The starting design is a 67-residue minibinder that lays two helices against an inner membrane protein from Enterobacterales.

Target sequence: MSNQKILSELLVKFPFIKVKDVTDFMDTILLIIPINKIVPLSASNSITKRQISLLVKRITEKLNVRVLISYSPFSDKDNIEAALVALARSNFKKGKISDLNLSFFDSQNAVLYVFCKNLTLSEREKWESLVVGILNGFNIKVTSFVYEAKNNPEPTMMVILRAAKKCQPFDLPRLFSQLDNGDYHIESLDWLNGKLDNLRKKGFLLRSHDGTYRMTLSGLEIVPVTKSRQSSDIERVLYLARKHL

Starting binder sequence: SEFQRTKQFIKDLLAEYLDKYDETDAAIKRGPTDDLYDMNSDDFAIIKLLTMALNVMDAQEAAARGQ

Predicted starting complex, target first:
Amino acid sequence: MSNQKILSELLVKFPFIKVKDVTDFMDTILLIIPINKIVPLSASNSITKRQISLLVKRITEKLNVRVLISYSPFSDKDNIEAALVALARSNFKKGKISDLNLSFFDSQNAVLYVFCKNLTLSEREKWESLVVGILNGFNIKVTSFVYEAKNNPEPTMMVILRAAKKCQPFDLPRLFSQLDNGDYHIESLDWLNGKLDNLRKKGFLLRSHDGTYRMTLSGLEIVPVTKSRQSSDIERVLYLARKHL
Amino acid sequence: SEFQRTKQFIKDLLAEYLDKYDETDAAIKRGPTDDLYDMNSDDFAIIKLLTMALNVMDAQEAAARGQ
């Protein structure tokens, strides 16, 4: 069953609506709706609030997913959101804040959705101070922060293989320590050992006589390759940044 | 003023992330890893954002003087 095919069919009348997955929230999708397309009466190339509610209901029923609505100004906000996600990764443990979305009421006023694990009061205060400080420079007022917390998921095959790549050669305790950083629920060492045995049987890991594991070539091939440096524009951006100092 | 405090806050962050970028870039040259490239990419995205914010603030100051 193709969820993308079903979504395409349900959204055929509204091609201006973007669908985004929420990082680490597998049961949640975001619908991004341009503010200028929301009208009080049905018309072509537009959508009413009633039609939005009906669309959410249909998607929820067909796909058994949680649907969140985010409004955007006519102008592009993606760069700000992406940089704020990078800021989150820099200031908190990996996966603590997994995704973000700004939902605008107008060109200057927004709500920030924070897709995260449970943040302490101190962490929320730190995060909000950074965001408010930076967005004030853009004349963007965040009227509220909405924290969407979830339970810690079990590590997936890809998460385990990425950890293995970082800490190979490893034994079970070493891999457990790499994974047990608050991002994932690991029931026991026996559970993790069963996962490693499964990955070995699939040909992604090799086990040595001393009980240590290494990744096979097949395992390395399915783990994403590190990106090279970004665009040729890097030196110009760095020059302009330093000029402000 | 509140404007100048915001500007200084953003400048202080920009200085911090430029230092982080340079440190990570040097580490990449000695021995690149996936984590170092990811950090370097994130630091650059943050630098770009902070620079854009300062450009907006400079334009606002210029517009105020030009009126």

All structures and binding effects described here are computed, and confirming them would take experiments.

The binder covers a largely nonpolar helical surface formed by target residues 80 to 91 and 129 to 138. Its first helix contributes F9, I10, L13 and Y17, and its second contributes I46, L49, L50, M52, A53 and V56. Binder D42 forms a salt bridge with target R89. Other binder residues reach target K166 and the stretch from R229 to L245. Each variant is built on the best design so far, called the reference, and compared with it. Swap positions always refer to the binder.

## Variant 1: positions 8, 25 and 55

Swapping Q to R at position 8, D to A at position 25 and N to D at position 55 leaves predicted binding essentially unchanged. Position 8 has no stable target contact in either form. The other swaps remove a salt bridge to target R229 and a hydrogen bond to target H244, which suggests that neither interaction contributes much. The starting design remains the reference.

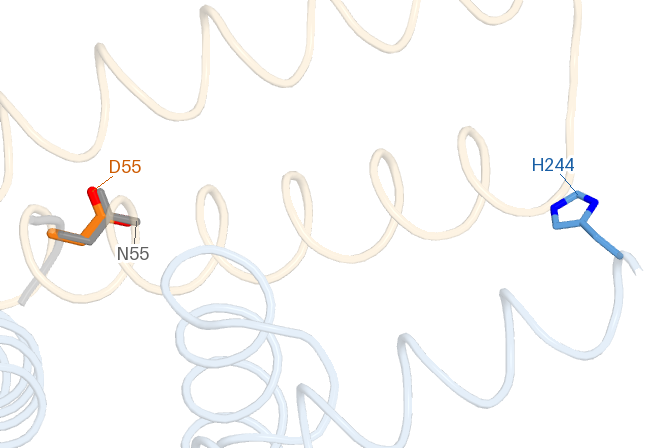
N to D at position 55 beside target H244, with the old side chain gray, the new one orange and the target residue blue. Dashes in these pictures mark polar contacts in a single prediction; a bond that most other predictions lack is treated as absent in the text.

## Variant 2: positions 13, 43 and 53

This variant combines L to F at position 13, D to L at position 43 and A to Y at position 53, and it ranks far worse. In the reference, binder L13 rests on target L130 and I134, D43 grazes target S90, and A53 sits against target G137 and F138. The variant has no reliable placement. Crowding by the new rings is plausible, but no single swap can be blamed.

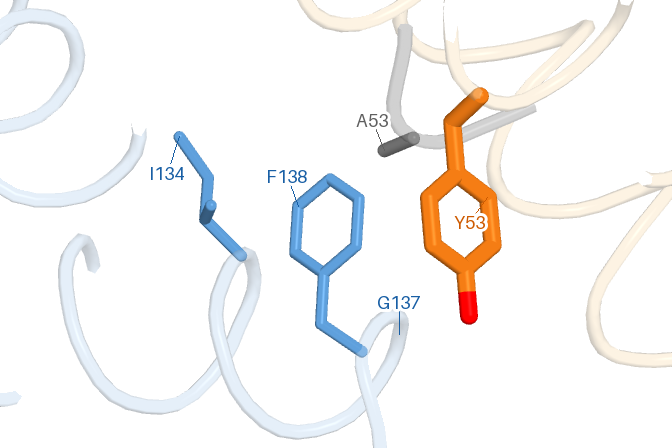
A to Y at position 53, with target I134, G137 and F138.

## Variant 3: position 46

I to W at position 46 is predicted to weaken binding greatly. Binder I46, on the second helix, fits against target A86 and L87, whereas the tryptophan variant cannot be positioned with confidence. Both side chains are hydrophobic, so the likely problem is the size and shape of the indole ring.

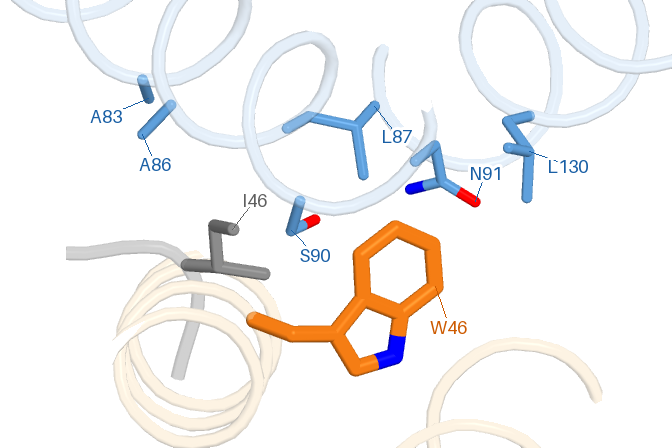
I to W at position 46, with target A83, A86, L87 and S90.

## Variant 4: position 17

With Y to E at position 17, predicted binding is reduced. Binder Y17 does two jobs, lying against target L87 and S90 while hydrogen bonding to S90 and N91. The variant's geometry is uncertain. Glutamate can accept hydrogen bonds, but it probably cannot replace the ring's packing, and its charge may be costly beside a leucine.

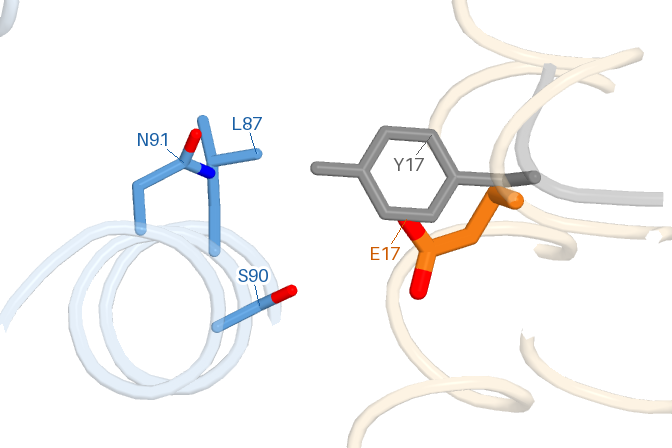
Y to E at position 17, with target L87, S90 and N91.

## Variant 5: positions 10, 20 and 54

Together, I to R at position 10, K to R at position 20 and L to F at position 54 make the modelled interface deteriorate sharply. Beforehand, binder I10 contacts target I134, K20 just reaches target S90, and L54 leans on target H244. No dependable arrangement emerges afterwards. A charge next to nonpolar target I134 is a reasonable suspect, though that swap is not tested alone.

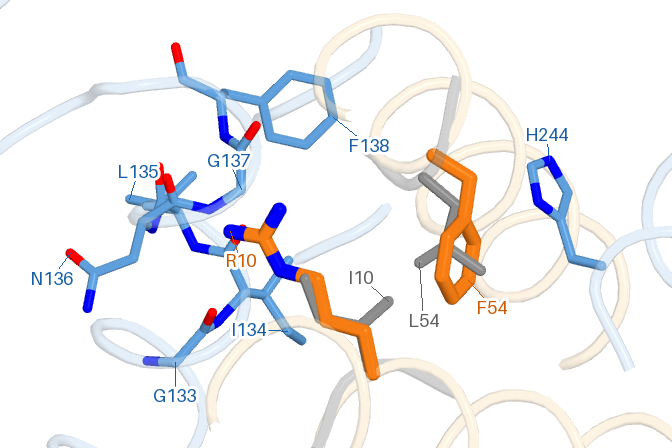
I to R at position 10 and L to F at position 54, with target residues including I134 and H244.

## Variant 6: position 35

D to S at position 35 ranks about level with the reference. Binder D35 forms a salt bridge with target K166, while serine makes no lasting contact. The ion pair seems dispensable, perhaps because water competes well for both charges. The swap is not kept.

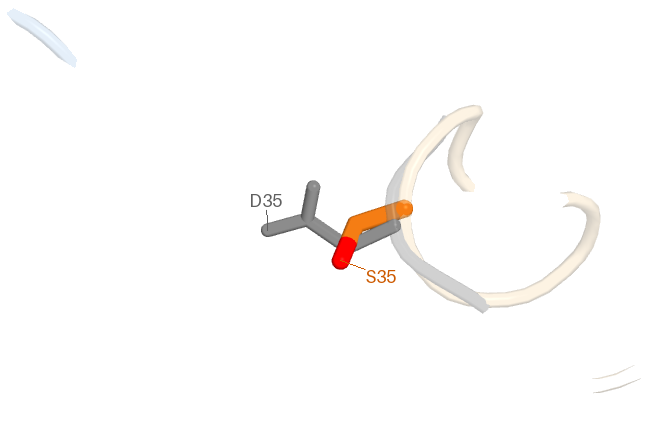
D to S at position 35, with no target residue near enough to show.

## Variant 7: positions 9, 13 and 49

A variant carrying F to Y at position 9, L to F at position 13 and L to K at position 49 is predicted to bind more weakly. In the reference, binder F9 and L13 share target L130, and L49 nestles among target I80, A83, I134 and F138. The new contacts cannot be assigned reliably. Burying lysine in that nonpolar cluster is probably expensive, although the other swaps may contribute.

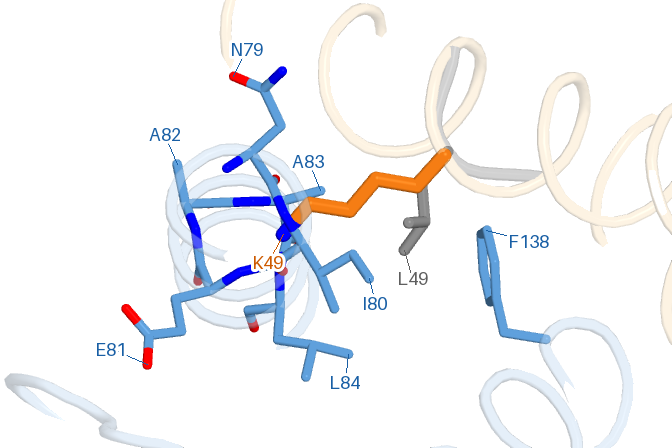
L to K at position 49, with target I80, A83, L84 and F138.

## Variant 8: position 43

D to H at position 43 is predicted to strengthen binding. Aspartate and histidine both merely brush target S90, so the contacts do not explain the gain. Removing a negative charge from the edge of the interface may help, but that is conjecture. This variant becomes the reference.

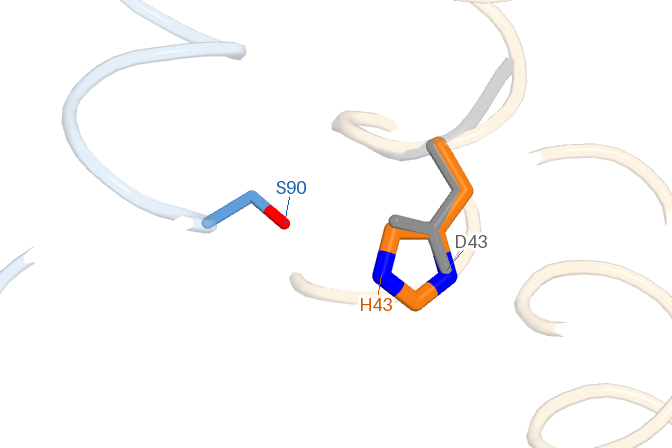
D to H at position 43, beside target S90.

## Variant 9: position 48

Predicted binding is about the same after K to Q at position 48. Binder K48 touches target V237 in the starting design but has no consistent partner in the current reference. Glutamine only skims V237, apparently too lightly to matter, and lysine stays.

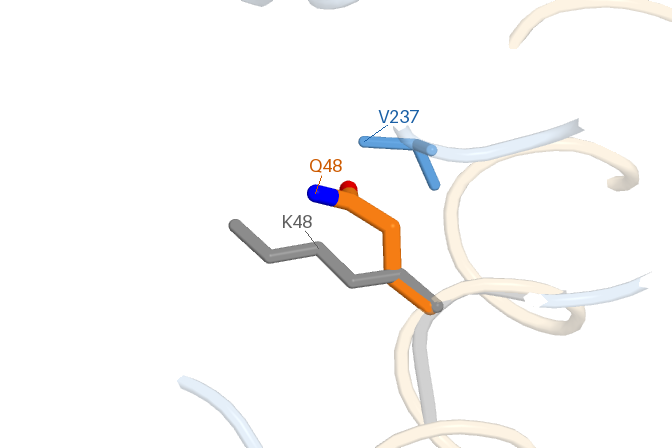
K to Q at position 48, beside target V237.

## Variant 10: position 35

D to E at position 35 makes no appreciable difference to the ranking. The binder shifts on the target, but neither the reference's aspartate nor the longer glutamate holds a stable contact. Along with the earlier serine, this points to a tolerant position. The reference stands.

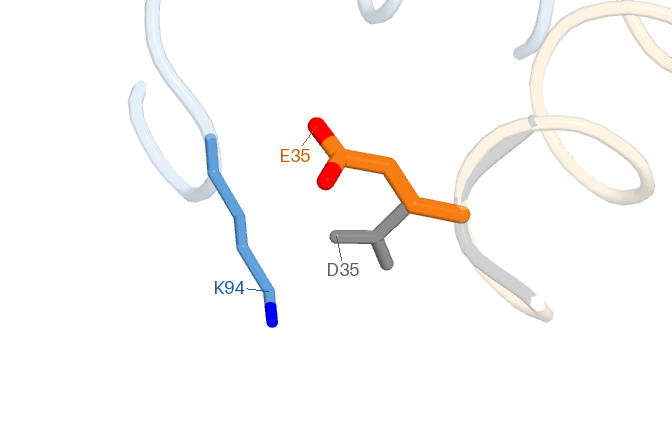
D to E at position 35, with target K94.

## Variant 11: position 46

I to F at position 46 ranks far worse. Isoleucine's fit against target A86 and L87 gives way to a complex with no well-defined arrangement. Phenylalanine is smaller than tryptophan yet fares similarly, suggesting that this spot on the target helix has too little room for a rigid ring.

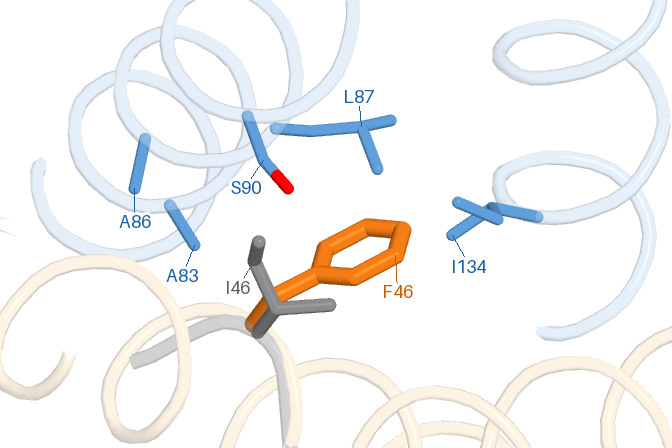
I to F at position 46, with target A83, A86, L87, S90 and I134.

## Variant 12: positions 25, 57 and 60

With D to S at position 25, M to T at position 57 and Q to S at position 60, the modelled interface improves. Where binder M57 simply rests on target G137, T57 hydrogen bonds to that residue's backbone, and the two main chains also bond directly. Binder S60 turns a glancing contact with target N139 into a hydrogen bond. Position 25 has no persistent partner in either design. Elsewhere, binder V56 gains contact with target G137, while binder I10 loses target I134.

Short hydroxyl side chains plausibly let the binder draw close where the target helix ends and leaves backbone groups available, although no swap is isolated. All three pass into the new reference.

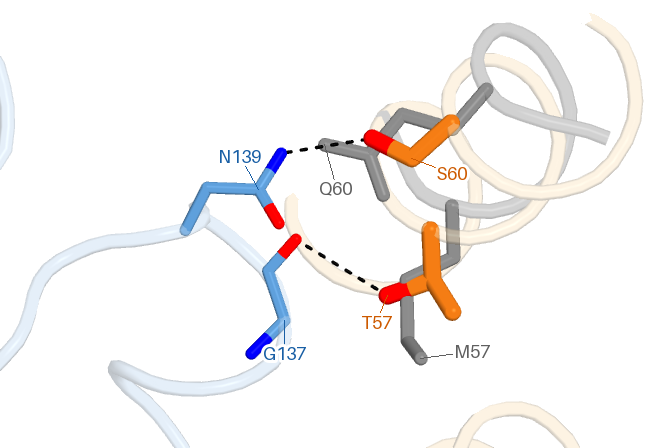
M to T at position 57 and Q to S at position 60, with target G137 and N139.

## Variant 13: position 57

T to Q at position 57 leaves predicted binding much as it is. Glutamine lies against target G137 and hydrogen bonds to target N139 and the backbone of N136 and G137. However, the bond between main chains disappears, as does binder V56's contact with G137. Gains and losses appear to cancel, and T57 is retained.

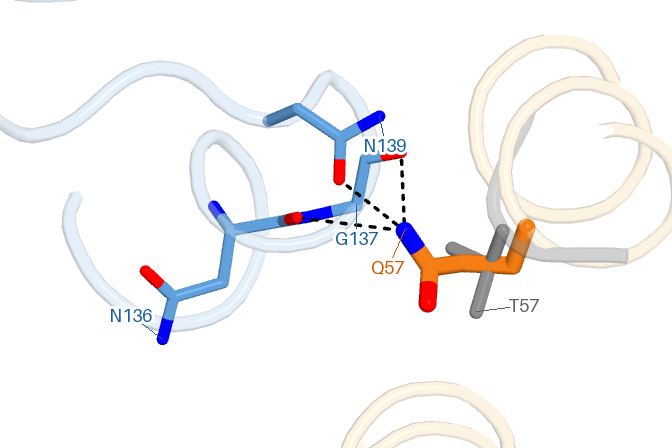
T to Q at position 57, with target N136, G137 and N139.

## Variant 14: position 46

After I to V at position 46, the design is predicted to bind more weakly. Valine still contacts target A86 and L87, but the binder shifts. Its D42 gains packing against target R89, and its T57 loses the main-chain bond to target G137. Valine is one carbon smaller, so the binder may move to fill the gap at a cost further along the helix.

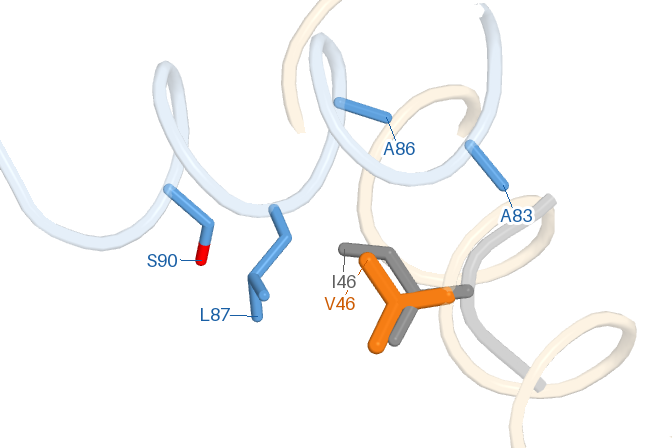
I to V at position 46, with target A83, A86, L87 and S90.

## Variant 15: positions 46, 53 and 56

Combining I to Q at position 46, A to V at position 53 and V to D at position 56 greatly reduces predicted binding. In the reference, binder I46 covers target A86 and L87, while A53 and V56 both meet target F138. The variant finds no trustworthy placement. Polar groups on nonpolar surface and extra bulk at position 53 could each be responsible.

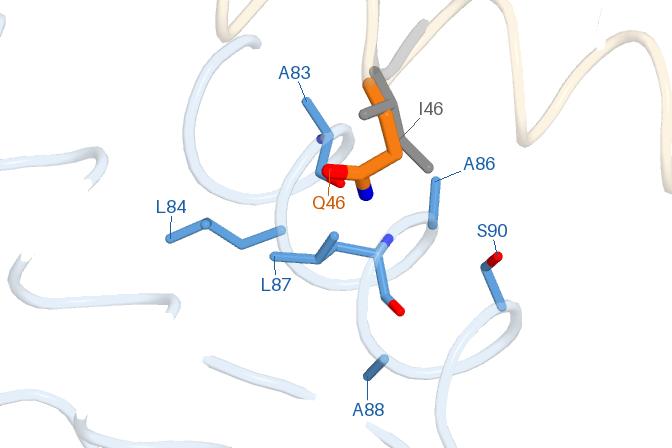
I to Q at position 46, with target residues including A83, A86 and L87.

## The resulting design and what the target wants

The best design is variant 12, which ranks far better than the start and has a confidently predicted interface. It differs from the start by carrying S25, H43, T57 and S60.

Final binder sequence: SEFQRTKQFIKDLLAEYLDKYDETSAAIKRGPTDDLYDMNSDHFAIIKLLTMALNVTDASEAAARGQ

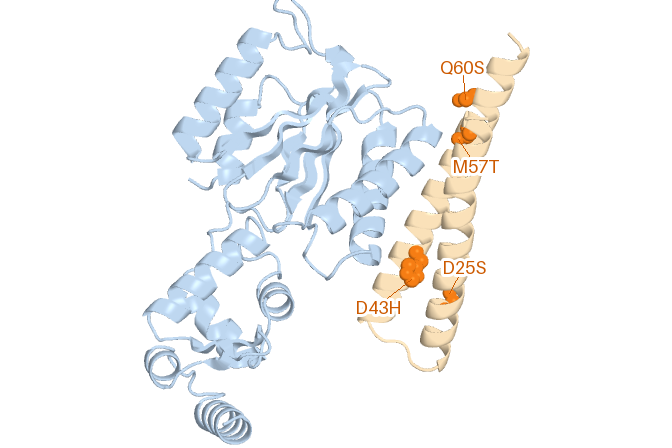
The final complex, with the target pale blue, the binder pale orange and side chains that differ from the start as orange spheres.

The predictions favor a nonpolar core on the target's helical surface. Binder F9 and L13 cover target L130, binder L49 and L50 meet target I134, and binder M52, A53 and V56 gather around target F138. The evidence from single swaps is clearest at position 46, where isoleucine outranks both smaller valine and larger aromatics, and at position 17, where tyrosine supplies packing and hydrogen bonds together.

Around that core, the predictions favor polar residues. Binder D42 pairs with target R89, histidine is preferred to aspartate at position 43, and threonine or glutamine at position 57 joins S60 in hydrogen bonding around target G137 and N139. The starting contacts with target K166 and R229 to L245 are absent from the final interface and appear to deserve little effort.

The changes to avoid are aromatic rings or valine at position 46 and glutamate at position 17. On the weaker evidence of combined swaps, the predictions also disfavor extra bulk at positions 13 and 53 and charges at positions 10, 49 and 56.